# Tuning a minibinder against a Romboutsia HNH protein

The target was an HNH endonuclease signature motif containing protein from Romboutsia, or possibly one domain of it.

Target sequence: MIIISLVSCNYCGKLHKRGTKCNSKPKVKRNKDYDKIYNSYRWQQLRDSVKKESMYFCQVCCRLEGIVVPNYSDEVHHVVPITEDISRAYDRDNLLPLCTMHHDEIHLNKLNSIKKIEEHFKINFKEENRFLK

Starting binder: QDELLDEMLRAVRGSSRAQRAVRRRRKSVTPAEYERARRGFEALKARLRRMRKRRREFVVAAIEYIVNKYFRPRQ

Co-folded model of the target and the binder:
Amino acid sequence: MIIISLVSCNYCGKLHKRGTKCNSKPKVKRNKDYDKIYNSYRWQQLRDSVKKESMYFCQVCCRLEGIVVPNYSDEVHHVVPITEDISRAYDRDNLLPLCTMHHDEIHLNKLNSIKKIEEHFKINFKEENRFLK
Amino acid sequence: QDELLDEMLRAVRGSSRAQRAVRRRRKSVTPAEYERARRGFEALKARLRRMRKRRREFVVAAIEYIVNKYFRPRQ
């Protein structure tokens, strides 16, 4: 007797045989330019460099009052999204290391410039935090 | 024995700079500074338990941050 293993599908929530293609899986029409950027060696090196330069801290956290210790930078955020300006995809001045919480807040509030982010959080990115190296 | 500072030293093993920072503060810690640093370190440990991959560079930097913020006398 062969027992077929069923797994919960990430797309439709129903049980499927393991390895079965789900008809509810989105047919992703990827913009190959965006996938090319995020999968590129250039992007991976830049992202890691930006995170390391910031000591892996969320850059909003480390400028807020009352933070006990800044969170890890889960994301490197494009301040001006690549969907709005792909020419700035590798521009370090357009890259901001963030924890997931602040990344999501910036996205939800459509804060697509450094100035908008600074006004929203009442911070100044040009100020250096003396407790950071 | 000071359990907090010893735990911090163990966590920064392999970073001479971080070890020196923690050791320098051991001599001058007031009870208020100690308690603030302890809360900082407990918050860091809670964050680390939620991480899939522990980034040692982040752990070292975070401990130095706690020491620099909570143990440095204001002059």

All structures and outcomes here came from computer prediction, and none was measured.

## Round 1: R17K and Y65L

With R17K and Y65L, predicted binding was severely compromised. The binder's Tyr65 had rested against the target's Val69, Pro70, Phe131 and Leu132. Leucine kept Pro70 and Phe131 and reached Phe57, but lost the others as the binder shifted. Lys17 gave up only a faint touch on the target's Lys133, so the likelier cause was losing a broad ring from a hydrophobic patch. The starting design remained the baseline.

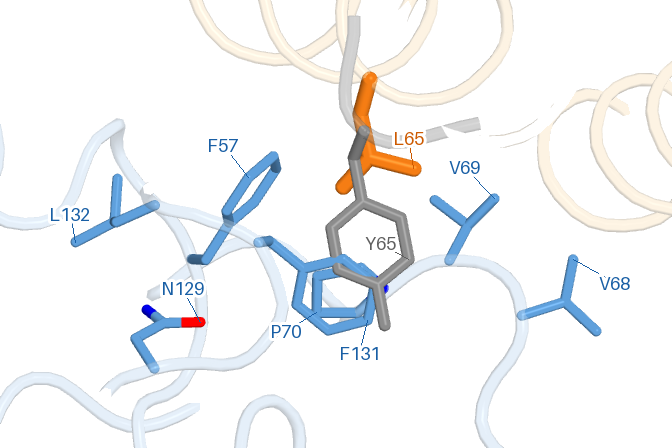
Y65L near the target's Phe57, Val69, Pro70, Phe131 and Leu132, with the old side chain gray, the new one orange and target residues blue. Throughout, dashed lines are the polar contacts of just the one model drawn; the description keeps to bonds found in a majority of the models.

## Round 2: R47K and F58Y

R47K with F58Y improved predicted affinity. In helix 3, Lys47 traded arginine's salt bridge to the target's Asp74 for contact with Val69 and a hydrogen bond to Asn71. In helix 4, Tyr58 kept phenylalanine's contacts with the target's Tyr56, Phe57, Asn71 and Tyr72, and added a hydrogen bond to the Pro70 backbone, something its hydroxyl makes possible. Either swap could have helped, and both entered the baseline.

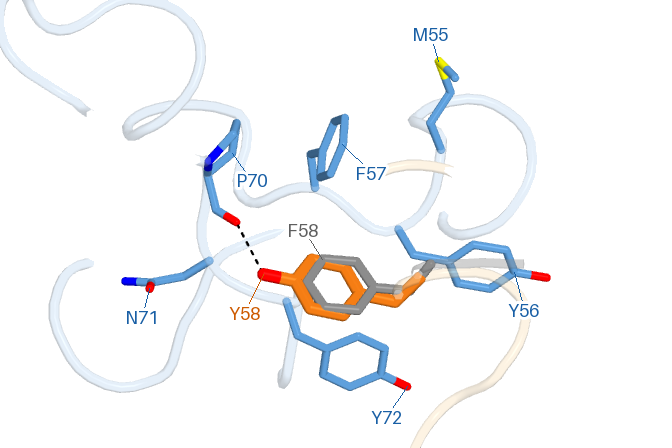
F58Y among the target's Tyr56, Phe57, Pro70, Asn71 and Tyr72.

## Round 3: G40A and N68Q

With G40A and N68Q, the modelled association seemed to hold. Alanine, like glycine, only grazed the target's Val68 and Val69. The binder's Asn68 had leaned on the target's Phe131 and hydrogen-bonded to the Lys133 backbone, while the longer glutamine just brushed Arg130 and Phe131. Either those contacts mattered little or alanine offset their loss. The baseline was unchanged.

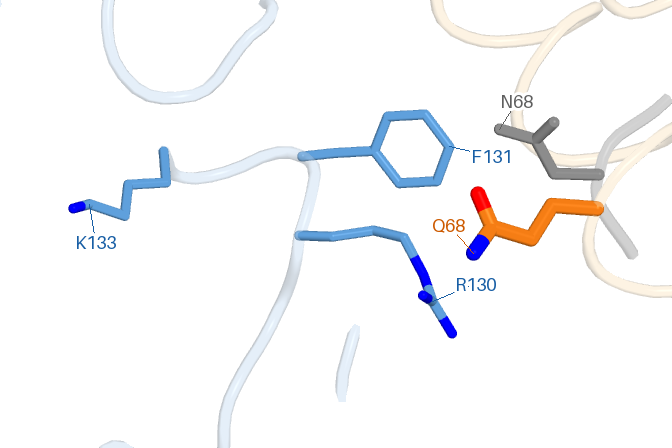
N68Q beside the target's Arg130, Phe131 and Lys133.

## Round 4: G40V and L44I

Swapping in G40V and L44I left a much weaker predicted binder. Both new helix 3 side chains pressed against the target's Val69, which their predecessors had scarcely reached. Meanwhile, the binder's Tyr65 lost Val69 and Pro70, and its Asn68 lost Phe131. Valine and isoleucine branch close to the backbone and may have crowded helix 4 out of place. Neither was kept.

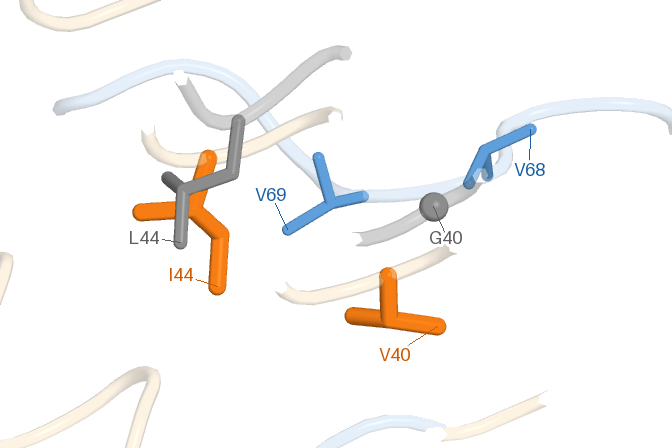
G40V and L44I next to the target's Val68 and Val69.

## Round 5: L5F and G40A

The variant with L5F and G40A showed a gain in computed affinity. The contacts did not explain it: position 5, in helix 1, had no lasting hold on the target before or after, and position 40 still only skimmed Val68 and Val69. Alanine generally steadies a helix better than glycine, but G40A had brought no gain alongside N68Q, so the credit stayed with the pair. Both joined the baseline.

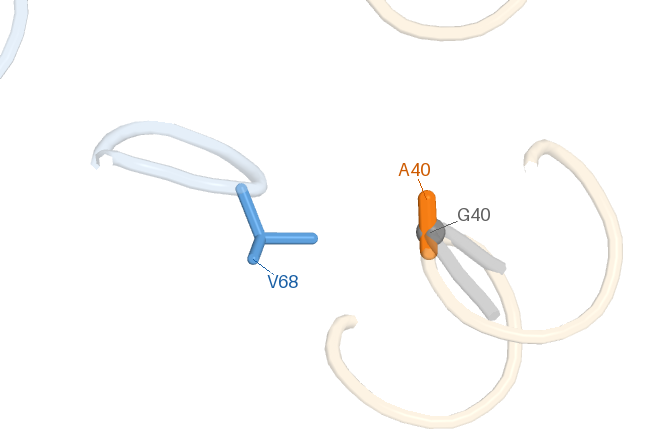
G40A near the target's Val68.

## Round 6: E3R and A43E

The prediction for E3R with A43E was no real change. Position 3, in helix 1, stayed clear of the target. In helix 3, the longer Glu43 turned alanine's glancing contact with the target's Val68 into a fuller one, though valine offers a carboxylate no polar partner. The baseline stood.

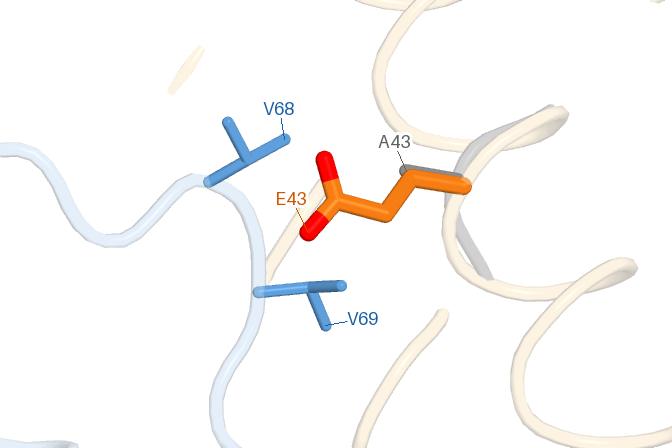
A43E beside the target's Val68 and Val69.

## Round 7: K47E and R55S

Making K47E and R55S would probably leave binding about the same. Glu47 lost the target's Val69 and the hydrogen bond to Asn71, but lay against Asn71 and Tyr72 and bonded to the Tyr72 backbone. In the binder's loop, Ser55 still touched Tyr72 without arginine's hydrogen bond. Positive charge appeared optional at both positions, but neither swap was carried forward.

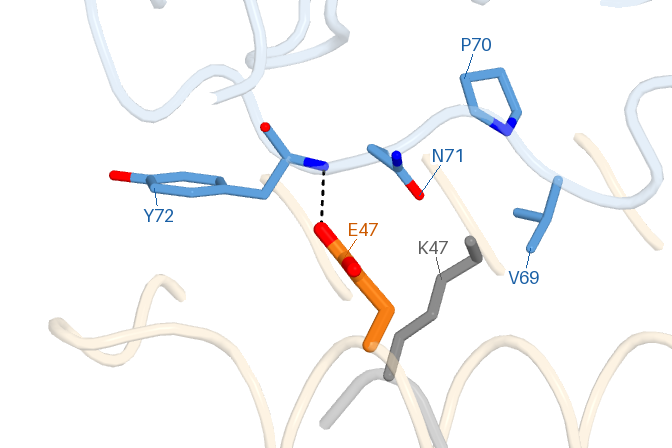
K47E near the target's Val69, Pro70, Asn71 and Tyr72.

## Round 8: A40M and K47L

A40M with K47L weakened predicted affinity. Leu47 kept the target's Val69 but could not hydrogen-bond to Asn71. The bulkier Met40 reached Val69 and Phe131, while the binder's Tyr65 and Asn68, respectively, lost their hold on those same residues. Methionine may have displaced useful contacts, or the missing polar group at 47 may have hurt. Both swaps were dropped.

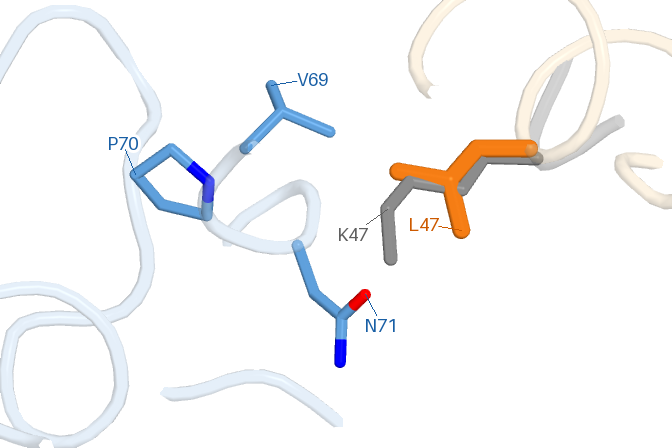
K47L near the target's Val69, Pro70 and Asn71.

## Round 9: R55I and A61L

With R55I and A61L, predicted binding appeared steady. Ile55 stayed against the target's Tyr72 without a hydrogen bond. In helix 4, Leu61 met the target's Met55 and Phe57, just as alanine had. The extra hydrophobic bulk seemed to fit without finding new partners, and the baseline stayed.

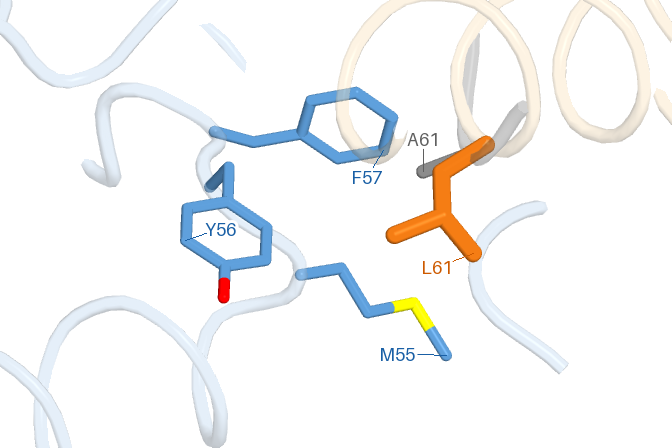
A61L against the target's Met55, Tyr56 and Phe57.

## Round 10: D2E and R24E

Introducing D2E and R24E gave an equally good binder in the model. Neither position 2, at the start of the chain, nor position 24, in helix 2, held the target before or after. That probably explained why even a charge reversal passed unnoticed. The baseline was retained.

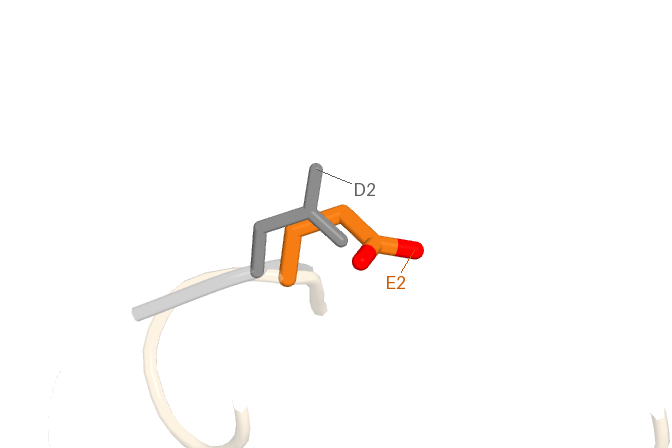
D2E, with no target residue close enough to be drawn.

## Round 11: L44I and R55F

The L44I and R55F variant suffered a large loss in computed affinity. Phe55 gave up the hydrogen bond to the target's Tyr72 but touched both it and Tyr56. Ile44 again pressed on the target's Val69. Since that hydrogen bond had been dispensable before, and L44I had also featured in round 4's steep drop, isoleucine was the stronger suspect, though it was never tried alone. Neither swap was kept.

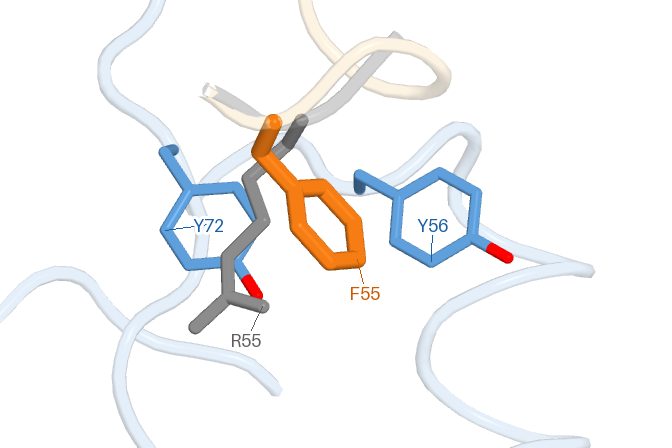
R55F beside the target's Tyr56 and Tyr72.

## Round 12: Y58E and A62N

The call for Y58E with A62N was a large predicted loss. The model could not place this binder reliably, so its new contacts were unknown. Glutamate replaced the ring that had nestled among the target's Tyr56, Phe57, Asn71 and Tyr72, while asparagine replaced a small alanine against Phe57. Charge and polarity plausibly suited this aromatic surface poorly. The baseline stood.

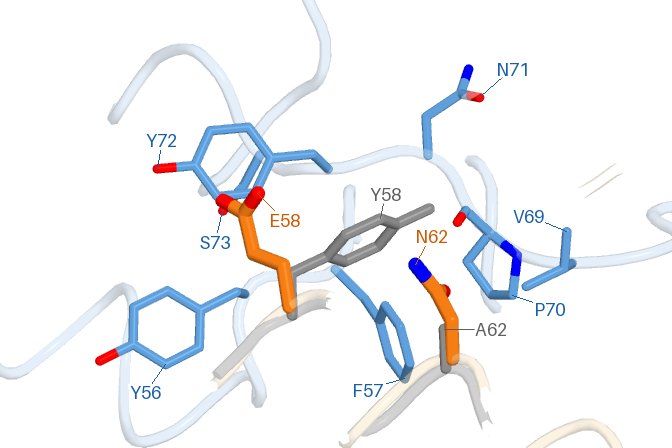
Y58E and A62N laid onto the earlier design's pose, near the target's Tyr56, Phe57, Pro70, Asn71 and Tyr72.

## Round 13: K47P and N68T

Making K47P and N68T would probably impair binding badly. Pro47 lost the target's Val69 and kept only a faint touch on Asn71. Thr68 stayed against the target's Phe131 but no longer bonded to its backbone, and the binder's Tyr65 lost Leu132. Proline lacks the backbone NH that a helix relies on, so it may also have distorted helix 3. Both swaps were discarded.

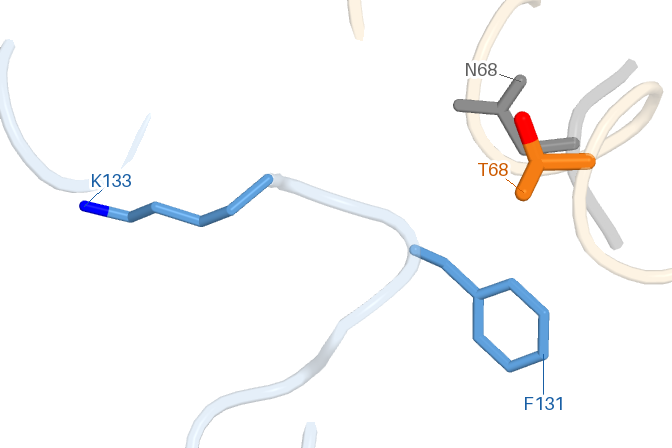
N68T beside the target's Phe131 and Lys133.

## Round 14: R55E and E57P

R55E with E57P left predicted affinity essentially as it was. Glu55 touched the target's Tyr72 without the hydrogen bond, and Pro57 kept glutamate's contact with the target's Tyr56. Proline may have been tolerated here because it sat at the beginning of helix 4, where that backbone NH is not needed. The baseline did not change.

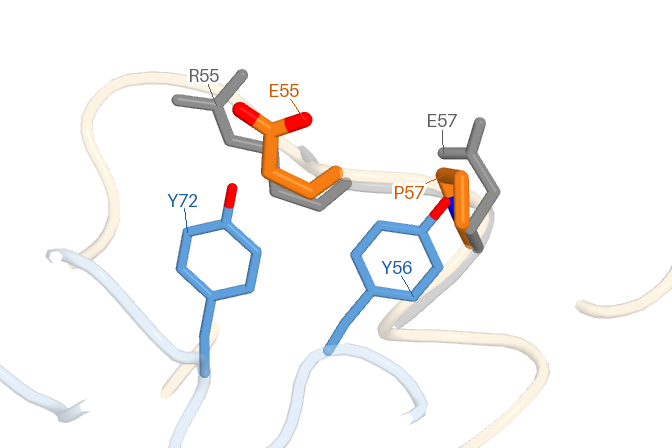
R55E and E57P near the target's Tyr56 and Tyr72.

## Round 15: A61N and F71V

With A61N and F71V, the modelled association seemed to improve. Asn61 kept alanine's contacts with the target's Met55 and Phe57 and added a hydrogen bond to the Met55 backbone, which leucine's side chain could not have offered. Position 71, in the binder's tail, had no stable target contact either way. Elsewhere, the binder's Ile66 settled against Val69, and its Arg17 neared the similarly charged Lys133. The new bond was an appealing explanation, but the swaps were never separated, and both entered the baseline.

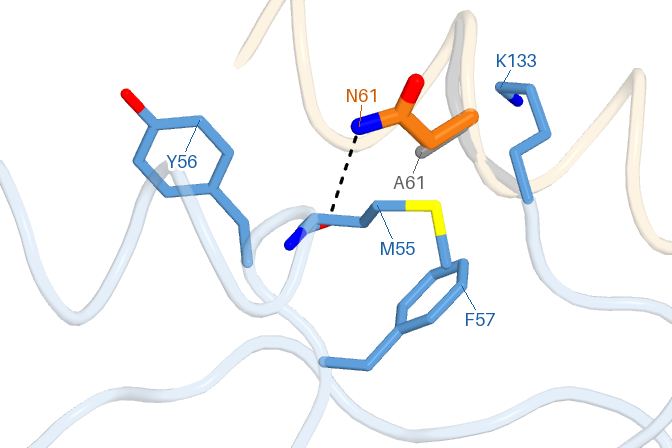
A61N with the target's Met55, Tyr56, Phe57 and Lys133.

## Round 16: Y58M and A62I

Swapping in Y58M and A62I produced a far weaker predicted binder. Again, no trustworthy placement emerged. Methionine is hydrophobic but lacks the flat ring and hydroxyl that Tyr58 had presented to the target, and isoleucine added bulk where Ala62 had lightly met the target's Phe57 and Val69. Together with round 12, this suggested a need for the ring at 58, a small residue at 62, or both. The baseline stayed.

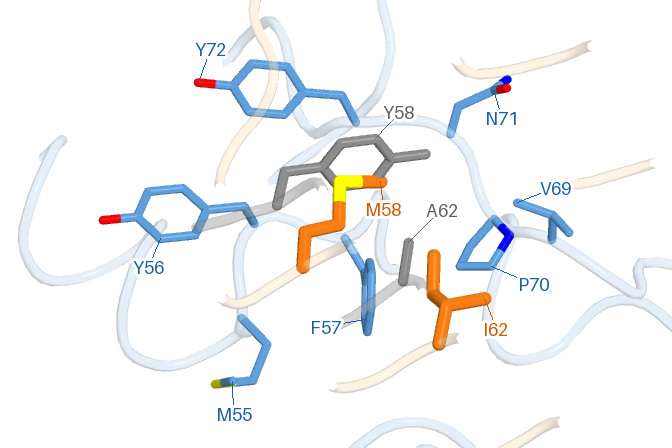
Y58M and A62I near the target's Tyr56, Phe57, Val69, Pro70, Asn71 and Tyr72.

## Round 17: R55L and E57W

The R55L and E57W variant lost computed affinity. Leu55 and Trp57 still touched the target's Tyr72 and Tyr56, respectively, but the hydrogen bonds to both tyrosines were gone. Round 14's variant had also lacked those bonds without harm, so tryptophan's bulk was perhaps the problem, although the contacts did not settle it. Neither swap was adopted.

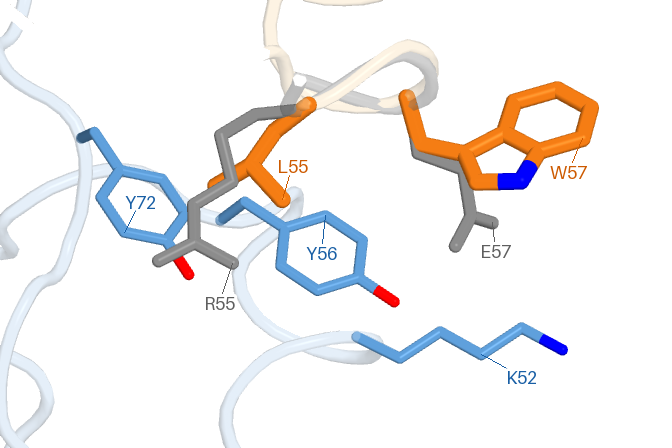
E57W and R55L near the target's Lys52, Tyr56 and Tyr72.

## Round 18: R17Y and R55K

For R17Y with R55K, the model indicated no appreciable change. In helix 2, Tyr17 removed the positive charge beside the target's Lys133 but kept little contact with it. Lys55 touched the target's Tyr72 without a hydrogen bond, and the binder's Ile66 lost Val69. Any relief from repulsion was apparently small or offset, and the baseline stood.

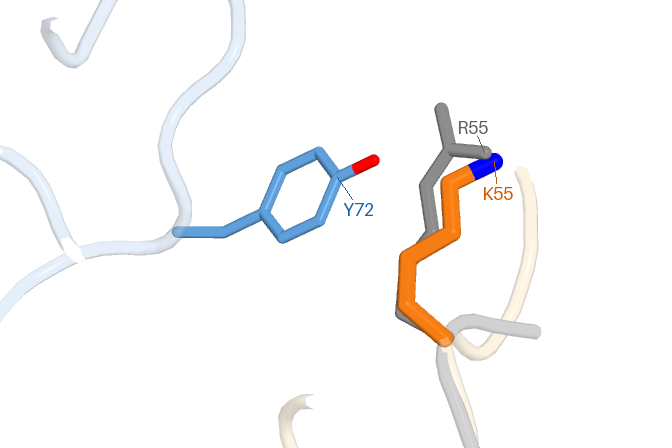
R55K beside the target's Tyr72.

## The final design

The best design was round 15's, carrying L5F, G40A, R47K, F58Y, A61N and F71V. It was predicted to bind far better than the starting design, with a confidently modelled interface.

Final binder: QDELFDEMLRAVRGSSRAQRAVRRRRKSVTPAEYERARRAFEALKAKLRRMRKRRREYVVNAIEYIVNKYVRPRQ

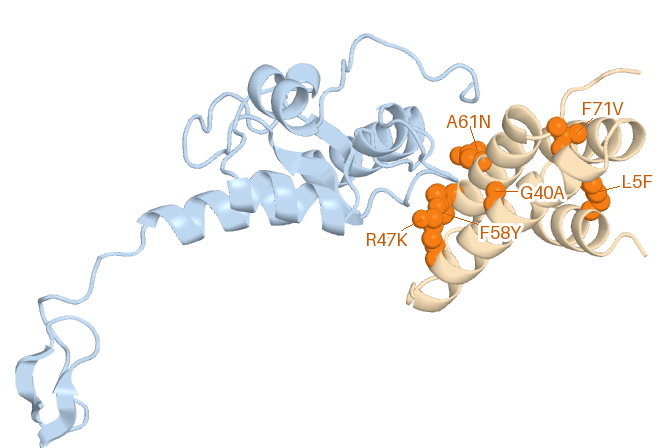
The whole final complex, with the target pale blue, the binder pale orange and side chains that differ from the start as orange spheres.

## What this target wants

The predictions favored an interface carried by the binder's helix 4, with tyrosine at 58 among the target's Tyr56, Phe57, Asn71 and Tyr72, and tyrosine at 65 across Val69, Pro70, Phe131 and Leu132. Hydrogen bonds to the target's backbone complemented this packing: Tyr58 to Pro70, Asn61 to Met55, and the never-varied Lys69 and Tyr70 to Ile67 and Val68.

On the binder's other supporting positions, the predictions favored a long, hydrogen-bonding side chain at 47, leucine at 44 and alanine at 40. Alanine at 62 also belonged to the favored design. Position 55 accepted varied side chains against the target's Tyr72.

Because every swap came in a pair, the warnings were inferences too. The predictions argued against replacing the rings at 58 or 65, adding bulk at 40, 57 or 62, putting isoleucine at 44, and using leucine or proline at 47. Extra contact with the target's Val69 was a poor trade whenever it came at Tyr65's expense.